Design review of a nanobody against an mTERF family protein

The target was a putative transcription regulator of the mTERF family, from Rosoideae.

Target sequence: MEFDPSSATFMKALYVISVTDTLKWEQKMKFYSKWGWTEDDVLLAFRRSPLFMSFSEKIISSKMDFYVNTMGCQPSDVVGCPDVLTYSLEKRIIPRCSVIRLLQLEGLIAKEDVSILTILQKSEKWFLERFVIKYQEQVPELLTSYKEKISLAKIGLGLDERGGVKQV

Starting nanobody, numbered sequentially along the chain: QVQLQESGGGLVQPGGSLRLSCAASGSKFPLNIMGWYRQDPGKGRELVALITSGGLKFYAGSVKGRFTISRDNAKNTVYLEMSSLKPEDTAVYYCNAIYFESPDNYRSFWGQGTQVTVSS

Predicted starting complex, target first:
Amino acid sequence: MEFDPSSATFMKALYVISVTDTLKWEQKMKFYSKWGWTEDDVLLAFRRSPLFMSFSEKIISSKMDFYVNTMGCQPSDVVGCPDVLTYSLEKRIIPRCSVIRLLQLEGLIAKEDVSILTILQKSEKWFLERFVIKYQEQVPELLTSYKEKISLAKIGLGLDERGGVKQV
Amino acid sequence: QVQLQESGGGLVQPGGSLRLSCAASGSKFPLNIMGWYRQDPGKGRELVALITSGGLKFYAGSVKGRFTISRDNAKNTVYLEMSSLKPEDTAVYYCNAIYFESPDNYRSFWGQGTQVTVSS
Repeated sequence: MEFDPSSATFMKALYVISVTDTLKWEQKMKFYSKWGWTEDDVLLAFRRSPLFMSFSEKIISSKMDFYVNTMGCQPSDVVGCPDVLTYSLEKRIIPRCSVIRLLQLEGLIAKEDVSILTILQKSEKWFLERFVIKYQEQVPELLTSYKEKISLAKIGLGLDERGGVKQV
Repeated sequence: QVQLQESGGGLVQPGGSLRLSCAASGSKFPLNIMGWYRQDPGKGRELVALITSGGLKFYAGSVKGRFTISRDNAKNTVYLEMSSLKPEDTAVYYCNAIYFESPDNYRSFWGQGTQVTVSS
């Protein structure tokens, strides 16, 4: 995909790199290579959504670990939609993924019918209507639990105090 | 008024080398980003290379390993050293410079372009 040199997204990317020193940039390149991203992959993701480069390696590691090791995504899938690295792990990623896993465990949606990364990019209204409100008759506590954003993570994903996303 | 003047284009055989230069005049401070774009007839401009005032460099995948960007902040001049040139590198090469006040308040400047032709 060609980058429009006059686009607001591109100009924000250039601003970010203009204020980032070379050492920090090199450290981030090494960091992403551990997930199998080439330099071209990092640059492509950066051009699509520059803000993920402003997050600490610790924060990005938590999100990549969740996507890859908990949800079964490929690291290369994230290159194509880097905005998913900018979302809150606690307020958006875990709650939405927990709903999806719970509905899959209940047999209400098929695993192959759902792309987690696509669903995360949808508006809150769209997600609520499509996955929370639609299934609240079959799972009566779903809406309340989703709005509280806590208990679904423990139930739907098997996350508990011994592991998962509460660390670090 | 910032003005950019490119030089160093020309005709070269495949496998050859060229060095492009672009001097910015009318600026009393280093420009935040300087770089090179190129344009084939009938197509849009594509990024070739960028360099920040802090020295961070970026290259298009098609030129990585063959082209080297550098700059002299004291002279507000950016350079593109092109080696192992291929016929597909034939294009008009444009110098670009950007000054940022903030992410949403910037000025972008373009040169007139310099022709690079790679042909037997």

All structures and outcomes here were computed predictions, and none was confirmed by experiment.

Design 1 put leucine in place of the binder's Ile33, a CDR1 residue that lay against target Leu14, Ile17 and Ser18. It was expected to bind about as well as the starting nanobody, which remained the working design. Leucine reached only Leu14, and other binder residues lost contacts with target Pro5, Met11 and Ser18. The contacts did not explain why these losses were tolerated.

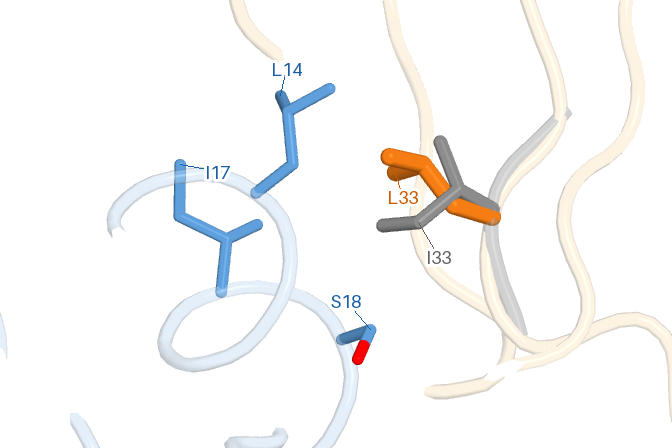
Leucine (orange) in place of Ile33 (gray), with target Leu14, Ile17 and Ser18 (blue) and the old binder laid onto the new pose. These views use one predicted model apiece and draw its polar contacts as dashes; only those that persist from model to model count as bonds in the text.

Design 2 put valine in place of Ile98 in CDR3, which rested on target Met11. Predicted binding was essentially unchanged, and isoleucine stayed. The shorter valine only grazed Met11, and binder Thr52 parted from target Ser18, suggesting that neither contact was essential.

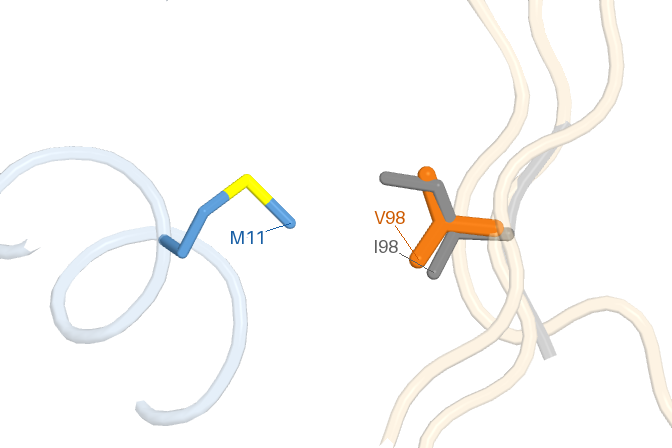
Valine in place of Ile98 beside target Met11, with the old binder superimposed on the new pose.

Design 3 put valine in place of Pro103, a CDR3 residue in contact with target Tyr15. This was expected to be a stronger binder and became the working design. Valine kept Tyr15 and added target Lys12, although binder Leu56 left target Thr22. The branched side chain probably covered more of the helix, where lysine's hydrocarbon stem offered nonpolar surface beside the tyrosine ring.

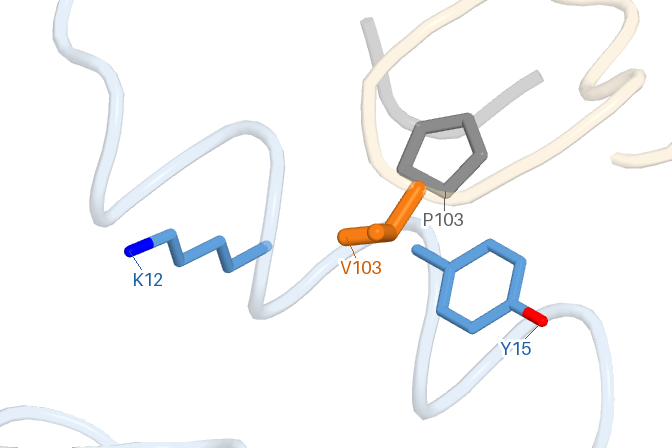
Valine in place of Pro103, with target Lys12 and Tyr15.

Design 4 put phenylalanine in place of Tyr59 in CDR2, which only brushed target Met1. It was expected to be neither a stronger nor a weaker binder and was set aside. Phenylalanine was just as peripheral, so the hydroxyl seemed to matter little. Nearby, binder Phe58 traded target Trp25 for Met1, and binder Leu56 regained target Thr22.

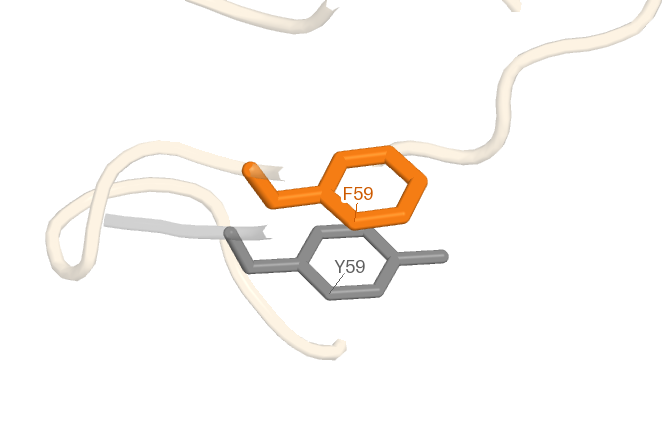
Phenylalanine in place of Tyr59, with no target residue near enough to be drawn.

Design 5 put tryptophan in place of Phe100, whose ring extended from CDR3 onto target Met11, Leu14, Tyr15 and Ser18. A weaker binder was expected, so phenylalanine was retained. The variant could not be placed reliably on the target, leaving its contacts unknown. The larger indole may have fitted this stretch of helix poorly.

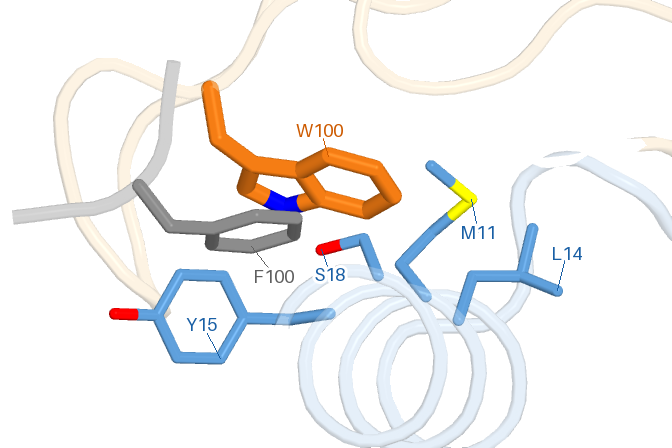
Tryptophan in place of Phe100, with target Met11, Leu14, Tyr15 and Ser18.

Design 6 put proline in place of Leu50 in CDR2, which made only glancing contact with target Leu14 and Ile17. The result was expected to be a stronger binder, and the change was carried forward. Proline settled against both residues. Binder Leu47 also met target Phe10, while target Met1 gained a contact with binder Phe58 and a backbone-to-backbone hydrogen bond with binder Tyr59. The compact ring may have let this whole face sit closer.

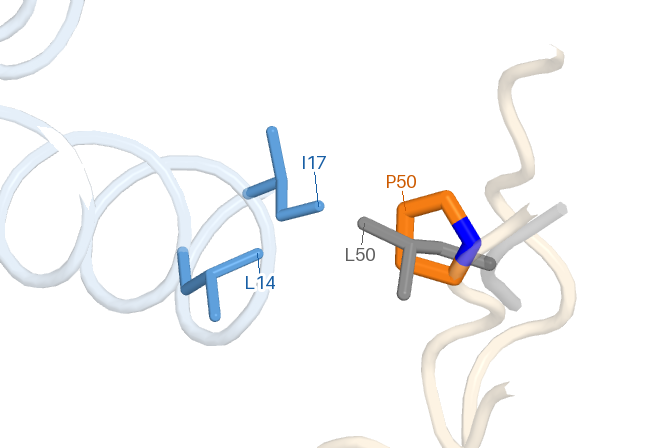
Proline in place of Leu50, with target Leu14 and Ile17.

Design 7 put tyrosine in place of Phe58, a CDR2 residue nestled among target Met1, Ile17 and Trp25. It was expected to be a far weaker binder than the working design and was dropped. Tyrosine merely skimmed target Glu2. Binder Tyr37 lost target Pro5 and Phe10, and the backbone hydrogen bond to Met1 disappeared. The added hydroxyl was probably hard to accommodate in such nonpolar surroundings.

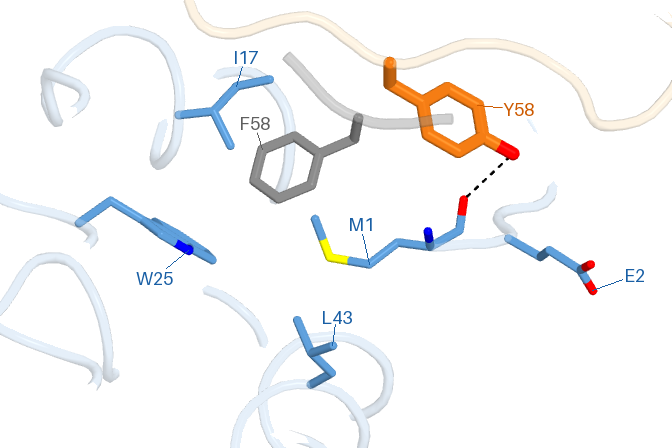
Tyrosine in place of Phe58, with target Met1, Glu2, Ile17, Trp25 and Leu43.

Design 8 put glycine in place of the binder's Phe100, which still spanned target Met11, Leu14, Tyr15 and Ser18. The prediction was for a much weaker binder, and the working design stood. No dependable arrangement of the complex emerged. Removing the ring presumably sacrificed hydrophobic packing, and glycine may also have loosened CDR3.

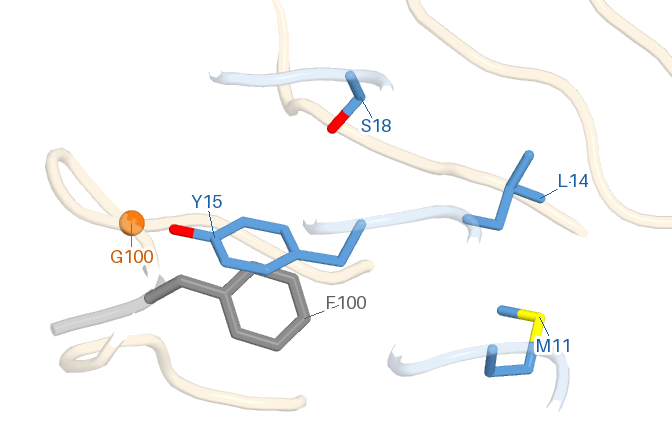
Glycine in place of Phe100, with target Met11, Leu14, Tyr15 and Ser18.

Design 9 put serine in place of Thr52 in CDR2, which by then leaned only on target Ile17. Expected to be a stronger binder, it became the working design. Serine touched both Ile17 and Ser18 and hydrogen-bonded to the backbone of target Thr20. Binder Phe58 gained target Phe3, while binder Tyr37 and Ile98 lost target Pro5 and Met11, respectively. Shedding the methyl group likely let the hydroxyl approach the target's loop.

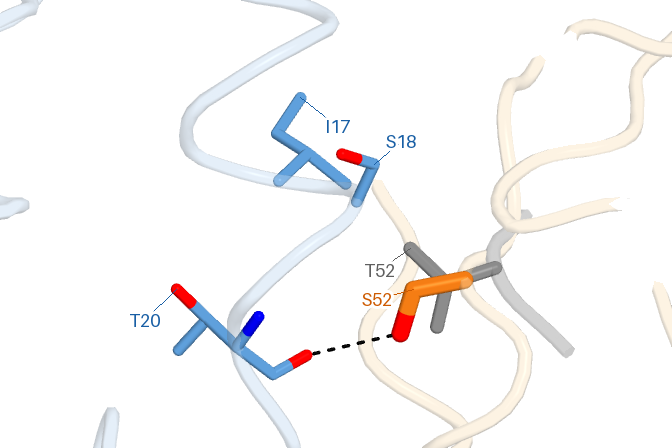
Serine in place of Thr52, with target Ile17, Ser18 and Thr20.

Design 10 put serine in place of Leu56, a CDR2 residue lying across target Ile17, Thr20, Asp21 and Trp25. A far weaker binder was expected, and leucine stayed. Serine kept Ile17 and hydrogen-bonded to the target backbone at Thr20 and Thr22, but no longer reached Asp21 or Trp25. Binder Ser52 lost its hydrogen bond, and both it and binder Phe100 left target Ser18. The new bonds, even with added packing by binder Tyr37 and Pro50, apparently could not replace leucine's nonpolar bulk.

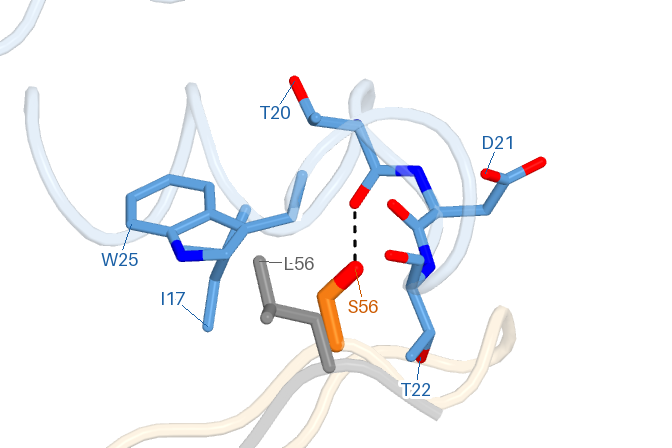
Serine in place of Leu56, with target Ile17, Thr20, Asp21, Thr22 and Trp25.

Design 11 put glutamate in place of the same Leu56, with its contacts to target Ile17, Thr20, Asp21 and Trp25. This was expected to be a weaker binder and was not kept. Glutamate reached Ile17, Asp21 and Trp25 and formed hydrogen bonds with target Thr22, while binder Ser52 moved its bond from the Thr20 backbone to that of Ile17. Glutamate's length preserved more packing than serine had, but a negative charge near Asp21 and a hydrophobic patch was probably unfavorable.

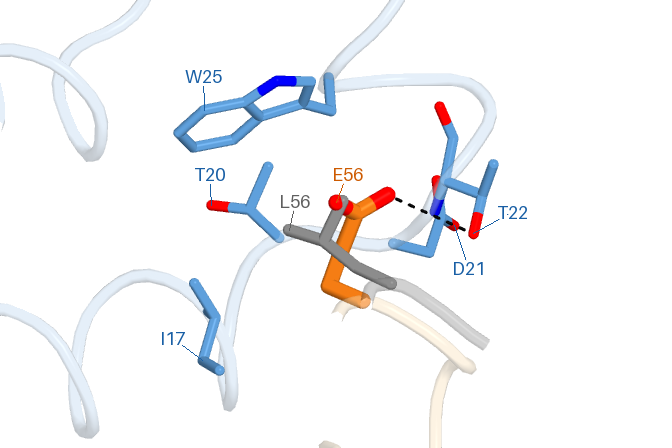
Glutamate in place of Leu56, with target Ile17, Thr20, Asp21, Thr22 and Trp25.

Design 12 put methionine in place of Ser102, a CDR3 residue at the fringe of target Tyr15. Binding was expected to stay about level, so serine remained. Despite its length, methionine also scarcely met Tyr15, suggesting that this position lay outside the packed interface.

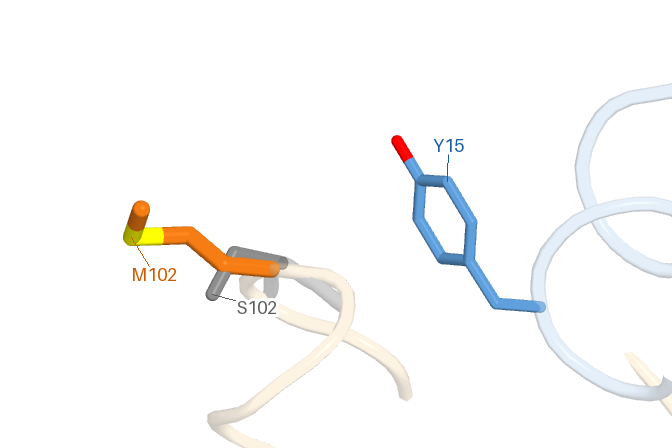
Methionine in place of Ser102, with target Tyr15.

Design 13 put tryptophan in place of the binder's Ile33, which sat on target Leu14, Ile17 and Ser18. The variant was expected to be a much weaker binder and was discarded. Tryptophan touched the same residues and hydrogen-bonded to the Leu14 backbone, but the nanobody shifted. Binder Ile98 and Val103 picked up target Met11 and Leu51, whereas binder Tyr37, Leu47 and Ser52 lost target Phe10, Phe3 and Ile17, respectively. Since leucine had been tolerated here, excess bulk was the likely cause.

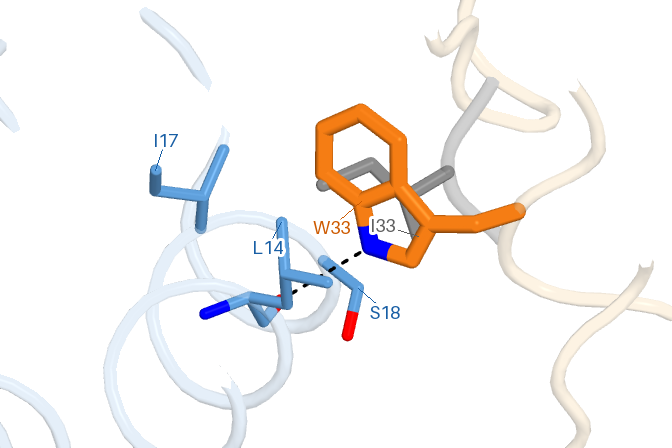
Tryptophan in place of Ile33, with target Leu14, Ile17 and Ser18.

Design 14 put threonine in place of the binder's Ser102, which had only marginal contact with target Tyr15. No appreciable difference in binding was predicted, and the change was left out. Threonine stayed just as loosely associated, and, like methionine, seemed to find little to pack against.

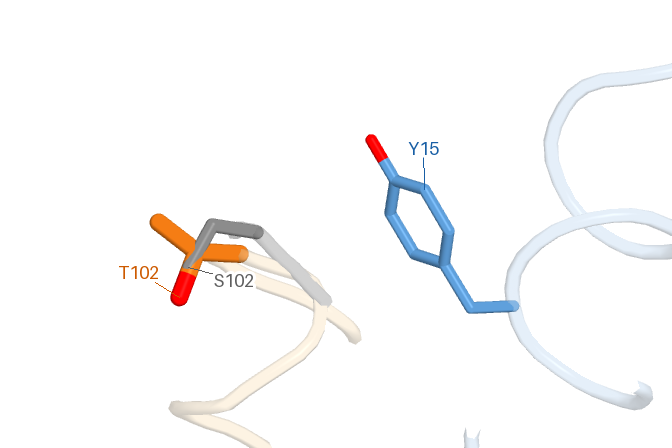
Threonine in place of Ser102, with target Tyr15.

Design 15 put valine in place of Tyr106 in CDR3, which pressed against target Met11. It was expected to be a weaker binder, so tyrosine was kept. Valine still touched Met11. Target Leu14 exchanged binder Ile33 for Pro50, and binder Ser52 lost target Ser18 and its hydrogen bond to Thr20. The local contact did not explain the outcome, though the larger ring may have helped orient the nanobody.

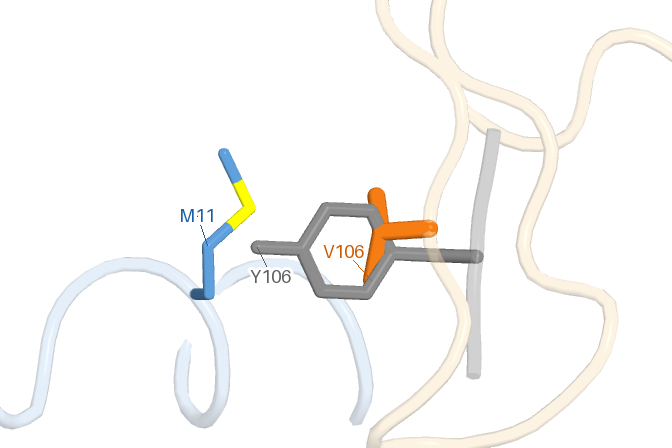
Valine in place of Tyr106, with target Met11.

Design 9 was the best overall, combining valine in place of Pro103, proline in place of Leu50 and serine in place of Thr52. It was expected to be a far stronger binder than the starting nanobody, and its interface was modelled with moderate confidence.

Final sequence: QVQLQESGGGLVQPGGSLRLSCAASGSKFPLNIMGWYRQDPGKGRELVAPISSGGLKFYAGSVKGRFTISRDNAKNTVYLEMSSLKPEDTAVYYCNAIYFESVDNYRSFWGQGTQVTVSS

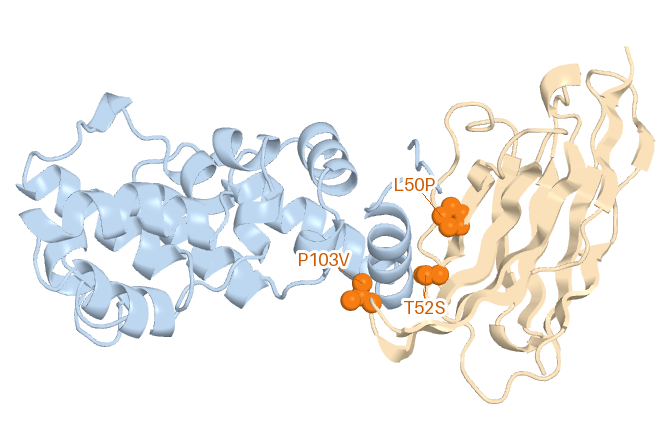
The final complex, with the target pale blue, the binder pale orange and the changed side chains Pro50, Ser52 and Val103 as orange spheres.

The predictions favored closely sized, mostly nonpolar side chains along the target's helical surface from Phe10 to Ser18. On the binder, that meant phenylalanine at 100, valine over proline at 103, tyrosine over valine at 106, and isoleucine or leucine at 33, with framework Tyr37 and Leu47 covering target Phe10. Proline was preferred to leucine at 50, although its direct contacts did not persist in the final model.

Around target Ile17 and Trp25, the predictions favored hydrophobic Leu56 and Phe58 in CDR2. Beside that patch, the binder's small Ser52 side chain and the backbones of its Gly54 and Tyr59 hydrogen-bonded to the target backbone at Thr20, Thr22 and Met1, respectively. The changes tried at binder positions 59, 98 and 102 made little difference. The predictions argued against tryptophan at 33 or 100, glycine at 100, tyrosine at 58, and serine or glutamate at 56, even where these brought new hydrogen bonds.